Nanobody designs against a Pseudomonas DUF2441 domain-containing protein

Sequence of the target, the DUF2441 domain-containing protein: MDLYTVDRLGALASGMECGLVEHQDINPQAIADLIKEFCPGGISRHGDRYLASMPSGDSVTDANTEMLFELVRQAKYPDRPSRYQSIFAVDTIDAARLFAGTYGNYPCNIYQLNSPGAFRADMGLLDARYSEVRKVWHANRYWQGLPHPDAQPFWEYLVPCPVVIGALV

Starting nanobody: QVQLQESGGGLVQPGGSLRLSCAASGSISDFLALGWYRQPPGKQREWVATIRISGSIRYADSVKGRFAISRDNAKNTVYLQMNDLKPEDTAVYYCNAFSPSNNSWGQGTQVTVSS

Structure prediction before any mutation:
């Protein structure tokens, strides 16, 4: 299936492999060890931004909601790919352009991806503006691949790293 | 679900100006981004301009310096001021209001730039 990823930071190129990174310079060592325990094999750029760092700028959700979703995944849906170990994509160019306009740093390239192992989930469930118990319910729906109960879905695809970046769109 | 309605399109000569309005049926203050997109004849819809909840504004290179996006939260309205219009700006213009749980599109308004 043809997927499209948005290069929000200008760091992607056709043919590039996006892999997992094990950070060597995180202090204290206990924090580095915790990241390794939490995400064996390393973290993606998303994991670097939301788990290993303090995110800034416009984003789909906040770091606390990202962590809540990961904890639910680890507890109940361990076969689903972690957001901290994935690159994200959409299944239409129109959706990619909307995402780029909403969240991207312009100019913002869009690349094709081919990934038969991608997991589809509703980005709307990540909205942080709910009570904590409601967000737990949303996290369960997210990892089940179910839509937001009260809104039209905005489907995203979690593509587990490593993944090779395709052609420029 | 917020409903969006564009207005202000029409026929204009090259070098002319138009102001598009996008009226929302409810509050626009909590959307993460408000934007304008356009679909030229026979082409895919393309991004034009965005104003984000942070106040950050961005434009496509093809319209930078000629178009200005703004909003009026009290009137629940998004605007696109289009100056120095060119035949290449001919398209159906769509308003978008986006948050993760609420992605709304308007019906579109036709802008035609020709002699």
């Amino acid at each position: 299936m043809d997927l499209y990823t948005v290069d929000r930071l200008g760091a992607l190129a056709s043919g590039m492999e996006c892999g997992l990174v094990e950070h060597q310079d995180i202090n204290p060592q206990a924090i580095a060890d915790l990241i390794k325990e939490f995400c064996p094999g390393g973290i993606s750029r998303h994991g670097d931004r939301y788990l290993a760092s303090m995110p800034s700028g416009d984003s789909v959700t906040d770091a606390n909601t990202e962590m809540l979703f990961e904890l639910v995944r680890q507890a109940k849906y361990p076969d689903r790919p972690s957001r901290y170990q994935s690159i994200f994509a959409v299944d239409t160019i129109d959706a990619a352009r909307l995402f780029a306009g909403t969240y991207g740093n312009y100019p913002c390239n869009i690349y094709q991806l081919n990934s038969p192992g991608a997991f589809r989930a509703d980005m709307g469930l990540l909205d942080a503006r709910y009570s904590e118990v409601r967000k737990v319910w949303h996290a369960n729906r997210y990892w089940q691949g179910l839509p937001h109960p009260d809104a039209q879905p905005f489907w995203e695809y979690l593509v587990p790293c490593p993944v090779v970046i395709g052609a420029l769109v | 679900q917020v409903q969006l309605q564009e207005s202000g399109g029409g026929l204009v000569q090259p070098g002319g100006s138009l102001r598009l309005s996008c009226a929302a049926s409810g509050s626009i203050s909590d959307f993460l981004a408000l934007g304008w997109y356009r679909q030229p004849p026979g082409k895919q819809r393309e991004w034009v301009a965005t104003i984000r909840i942070s106040g950050s504004i961005r434009y496509a290179d093809s319209v930078k310096g000629r178009f200005a996006i703004s909003r009026d939260n009290a009137k629940n309205t998004v605007y696109l001021q289009m100056n120095d219009l060119k035949p290449e700006d001919t398209a159906v213009y769509y308003c978008n209001a986006f948050s993760p749980s609420n992605n709304s599109w308007g019906q579109g308004t036709q802008v035609t730039v020709s002699s």

All structures and changes in binding were computed predictions, not laboratory measurements.

Design 1. Y59K changed a CDR2 tyrosine that only grazed target Y106. Under this change, predicted affinity held about steady, and the starting nanobody remained the working design. The lysine was just as peripheral, which probably explains the indifference, although binder L32 lost its packing against target Y103.

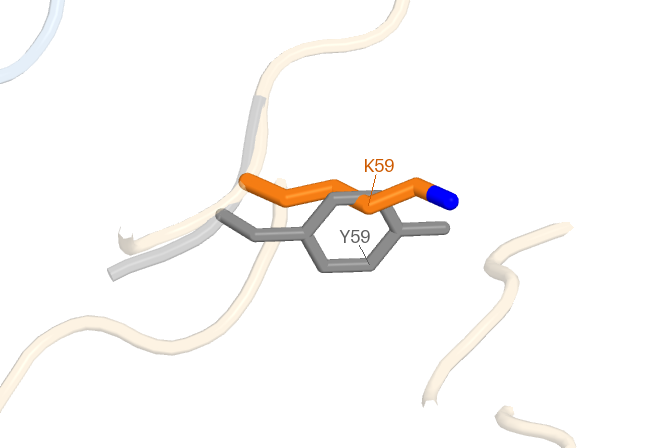
Close-up of Y59K, with the old side chain gray and the new one orange; target residues, blue in the close-ups, are too distant to be drawn here. Throughout, dashed lines are the polar contacts of just the one model drawn; a bond that most other predictions lack is treated as absent in the text.

Design 2. R52K+R58P replaced two CDR2 arginines. R52 had lain against target D58 and Y103, forming a salt bridge with D58 and hydrogen bonds to the target backbone at G101, T102 and G104. R58 had rested on target N105. The pair was predicted to disfavor complex formation and was dropped. No reliable pose emerged. Lysine cannot reproduce arginine's spread of hydrogen bonds, a plausible cause, but this design did not separate the changes.

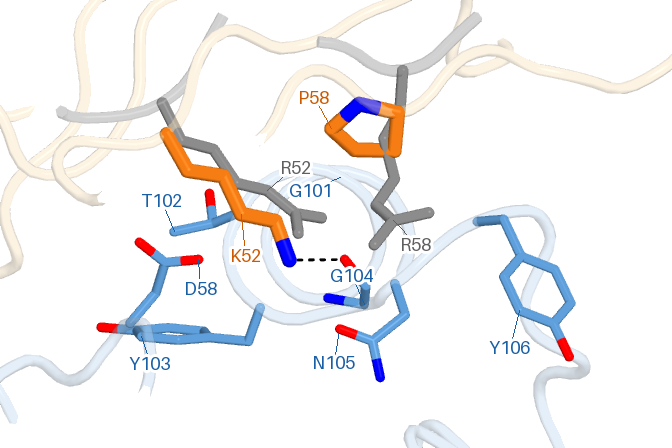
R52K+R58P with target D58 and the stretch from G101 to Y106.

Design 3. A33V enlarged a CDR1 alanine that sat against target T102. It was predicted to make the nanobody a far looser binder than the working design and was not kept. The complex could not be modelled with confidence; a branched side chain may simply have lacked room beside T102.

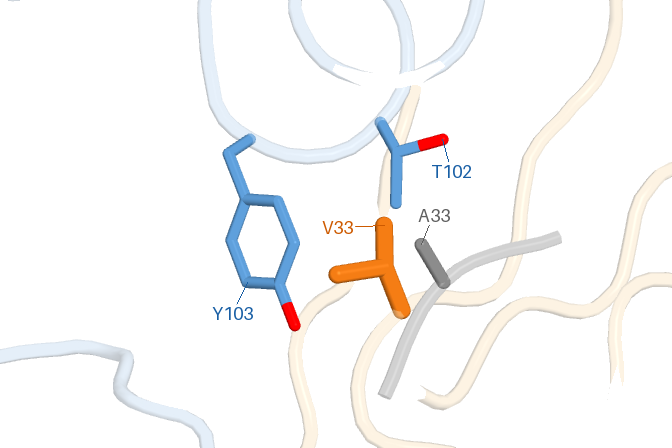
A33V with target T102 and Y103.

Design 4. N96F+N103D changed two CDR3 asparagines, both lightly touching target L98, with N103 also near target F154. Predicted binding strength seemed far lower than for the working design, which stayed in place. The variant had no dependable pose. Either added bulk or a charge beside hydrophobic residues could have been responsible.

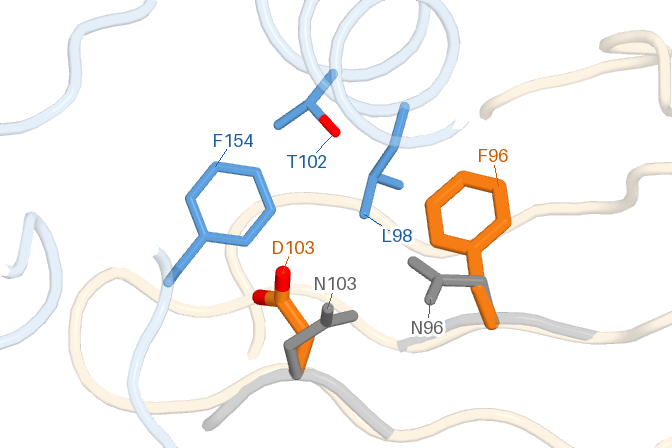
N96F+N103D laid onto the earlier design's pose, with target L98, T102 and F154.

Design 5. S54R+S99R replaced two serines with marginal contacts, S54 in CDR2 near target D58 and S99 in CDR3 near target R129. The computed affinity conferred by the pair exceeded that of the working design, and both changes were carried forward. R54 packed against target D58 and formed a salt bridge with it. R99 paired with target D127 and lay along target V60 and R129, despite the latter's like charge. Elsewhere, binder D30 gained a salt bridge to R129, while binder R52 lost its hydrogen bond to target G101 and binder D61 its packing on target Y106. The new charge pairs probably outweighed those losses, though neither arginine was tested alone.

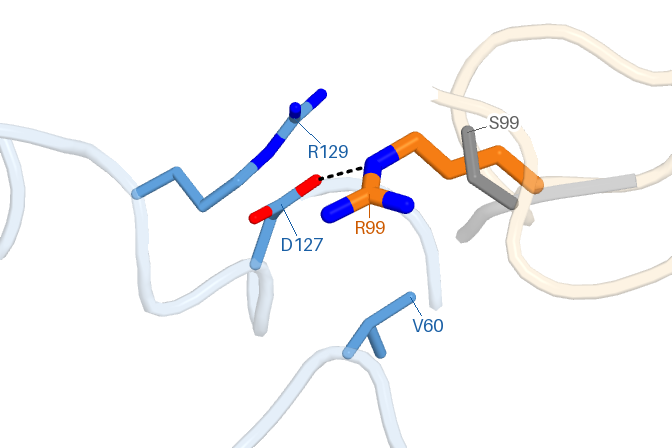
S99R with target V60, D127 and R129.

Design 6. I53F+P100S changed a CDR2 isoleucine that brushed target D58 and a CDR3 proline seated on target V60 and M123. The variant was predicted to be strongly affinity-lowering and was discarded. Its placement on the target was uncertain. Serine may have cost the loop both rigidity and nonpolar contact, but the larger residue at 53 could also have contributed.

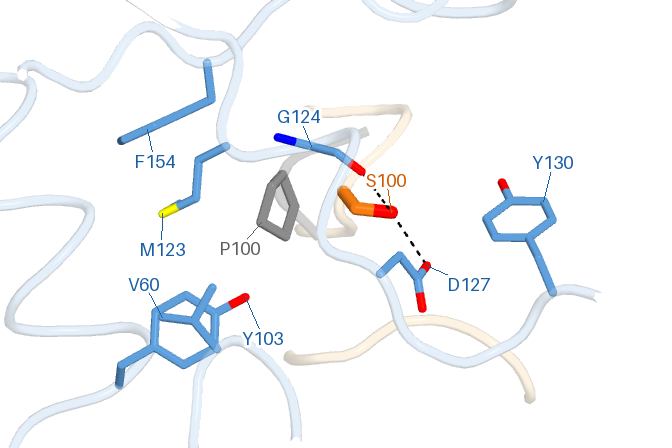
P100S with nearby target residues, including V60, M123, G124 and D127.

Design 7. R54G removed the arginine that lay against target D58 in a salt bridge. Under this change, modelled affinity stayed roughly the same, and the working design kept R54. Glycine scarcely reached D58, and binder R45 lost a backbone hydrogen bond to target R97. The salt bridge at 54 therefore looked dispensable, suggesting that S99R had supplied most of the gain in design 5.

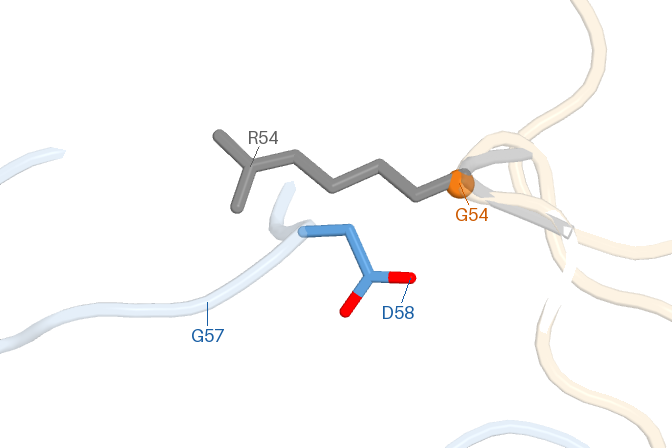
R54G with target G57 and D58.

Design 8. D30S replaced the CDR1 aspartate that formed a salt bridge with target R129. By prediction, it likely disfavored complex formation, so D30 stayed. Serine made only faint contact with R129, and renewed packing of binder D61 on target Y106 did not compensate. Negative charge near R129 appeared useful, perhaps partly because binder R99 had brought another positive charge close by.

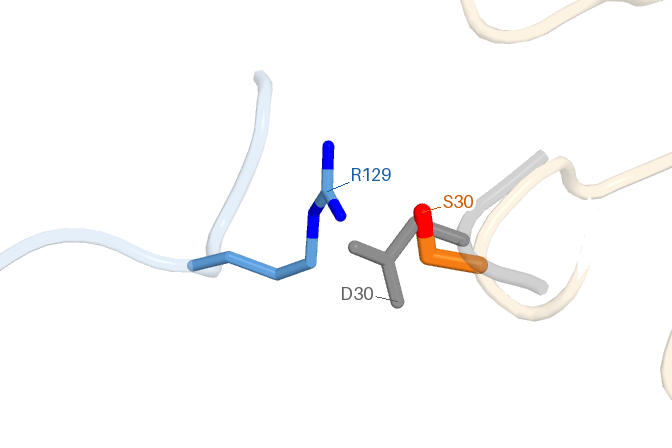
D30S with target R129.

Design 9. A33K+S101E changed the alanine against target T102 and a CDR3 serine that skimmed target G124, D127, H148, A151 and Q152. The pair was expected to make a much looser binder than the working design and was set aside. No trustworthy pose was obtained. Crowding at 33 would agree with the A33V result, although glutamate might also have been repelled by target D127.

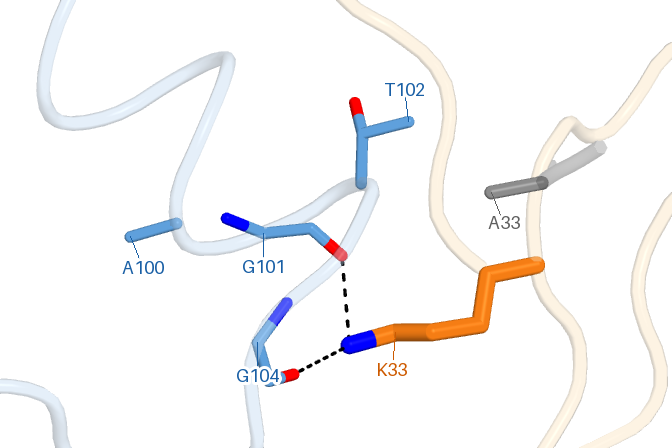
A33K with target A100, G101, T102 and G104.

Design 10. L32D put an acid in place of a CDR1 leucine that by then contacted target S59, V60 and Y103. Predicted binding strength seemed far higher than for the working design, and the change was adopted. D32 still packed against Y103, added a hydrogen bond to it, and took over the salt bridge to target R129 from binder D30, which now held R129 through a backbone hydrogen bond. Binder R52 and P100 gained hydrogen bonds to the target backbone at G101 and G124, respectively, while binder R54 lost packing on target D58 and binder R99 on target V60. Aspartate probably suited this spot because it could engage both a tyrosine hydroxyl and an arginine's charge, which leucine could not.

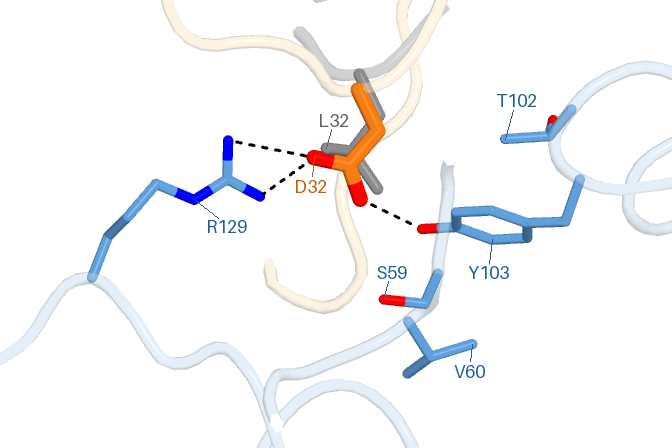
L32D with target S59, V60, T102, Y103 and R129.

Design 11. R54L replaced an arginine that now only grazed target D58. The predicted affinity it conferred trailed far behind that of the working design, so R54 remained. Leucine settled against target G57, and binder Y37 lost a hydrogen bond to the backbone of target L98. A hydrophobic side chain may have been ill suited to this polar loop, but the contacts did not explain so large a drop.

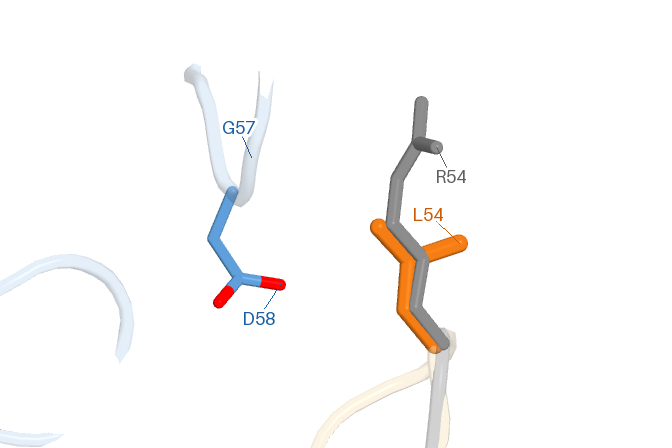
R54L with target G57 and D58.

Design 12. R58P, this time alone, removed an arginine that was hydrogen-bonded to the backbone of target G104. The variant was predicted to be affinity-enhancing and became the working design. Proline made no persistent contact with the target. Binder R54 came to rest on target G57 and D58, while binder P100 lost its backbone hydrogen bond with target G124. The benefit was presumably indirect, perhaps through the shape of CDR2. It also cast suspicion on R52K in design 2, although the surrounding sequence had since changed.

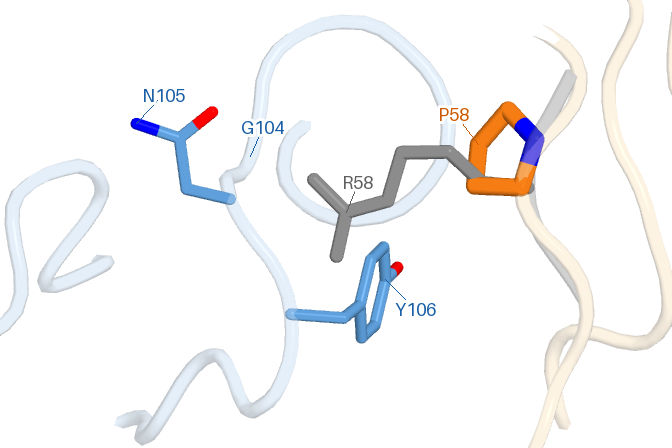
R58P with target G104, N105 and Y106.

Design 13. R54G+P100F changed the arginine lying on target G57 and D58 and the proline nestled among target V60, M123, G124 and D127. Under the pair, computed affinity fell steeply, and neither change was kept. The binder could not be placed reliably. Since R54G had been tolerated in an earlier background, P100F was the likelier cause, possibly through excess bulk or loss of proline's backbone constraint.

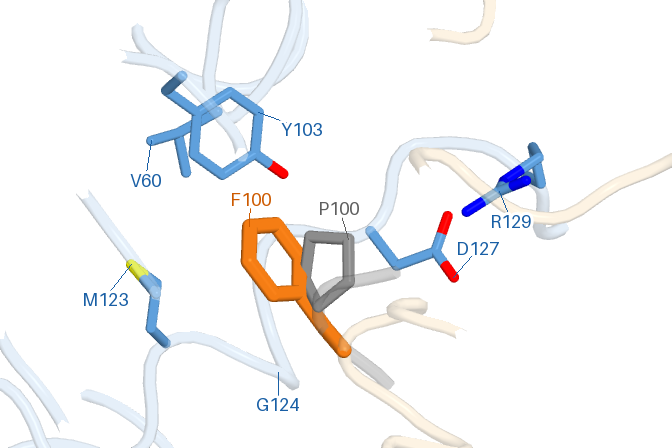
P100F with nearby target residues, including V60, M123, G124 and D127.

Design 14. R54E reversed the charge of that same arginine against target G57 and D58. It was predicted to leave complex formation essentially unaffected, and the working design was unchanged. Glutamate packed against D58 despite their like charges, another sign that charge pairing at this position mattered little.

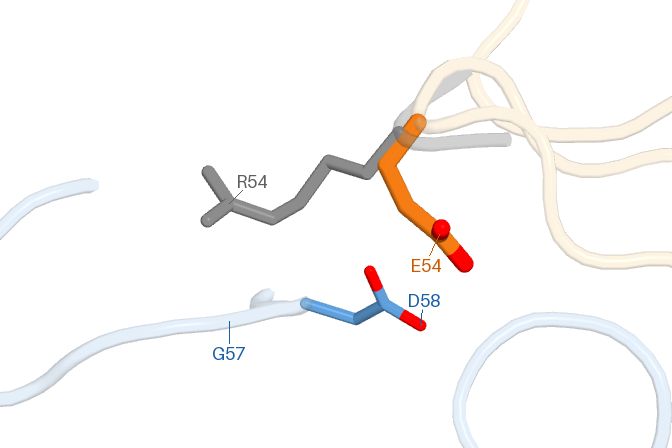
R54E with target G57 and D58.

Design 15. F98A removed a CDR3 aromatic ring that contacted target L98, T102, Y103 and F154. The change was predicted to make a far looser binder than the working design, and F98 was retained. No convincing pose remained. Alanine was probably too small to cover this largely hydrophobic patch.

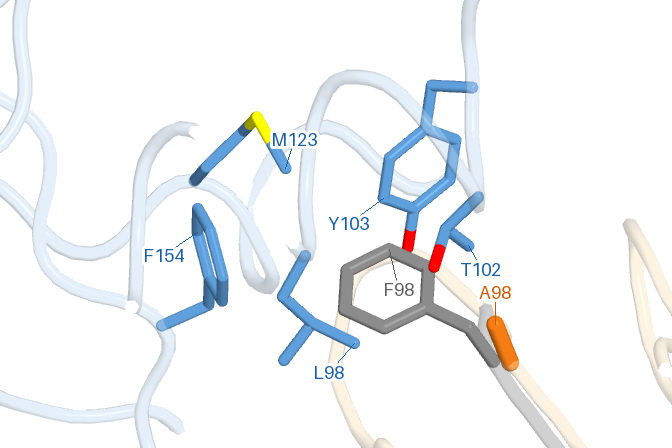
F98A with target L98, T102, Y103, M123 and F154.

The best overall was design 12, which carried L32D+S54R+R58P+S99R and was predicted to bind far better than the starting nanobody, with a confidently modelled interface.

Final sequence: QVQLQESGGGLVQPGGSLRLSCAASGSISDFDALGWYRQPPGKQREWVATIRIRGSIPYADSVKGRFAISRDNAKNTVYLQMNDLKPEDTAVYYCNAFRPSNNSWGQGTQVTVSS

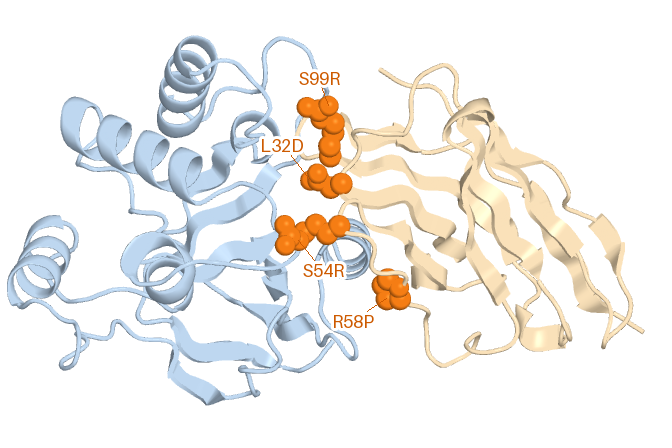
The whole final complex, with the target pale blue, the binder pale orange and the side chains that differ from the start as orange spheres.

The predictions favored a binder with a close-fitting nonpolar center and well-placed charges around it. At the center, binder position 98 called for a large hydrophobic side chain such as phenylalanine against target L98, T102, Y103 and F154. Position 33 suited a small alanine beside target T102, and position 100 apparently suited proline against target V60 and M123. Around these, the favored binder residues were aspartates at 30 and 32 facing target R129, arginine at 99 for target D127, and arginine at 52 for target D58 and the backbone at G101, T102 and G104. Proline at binder position 58 helped without a steady contact. The binder framework also met the target, with Y37 and W105 on target L98, Q44 and R45 along target I93, D94 and R97, and W47 on target G101 and Y106, but those positions were never varied.

The predictions argued against enlarging binder A33, trimming F98, or removing the charge at 30, the last tested only before D32 arrived. Position 54 accepted arginine, glutamate or glycine, but not leucine. Changes at binder R52, I53, N96, P100, S101 and N103 fared poorly only as members of pairs, so they warranted caution, with their individual effects unresolved.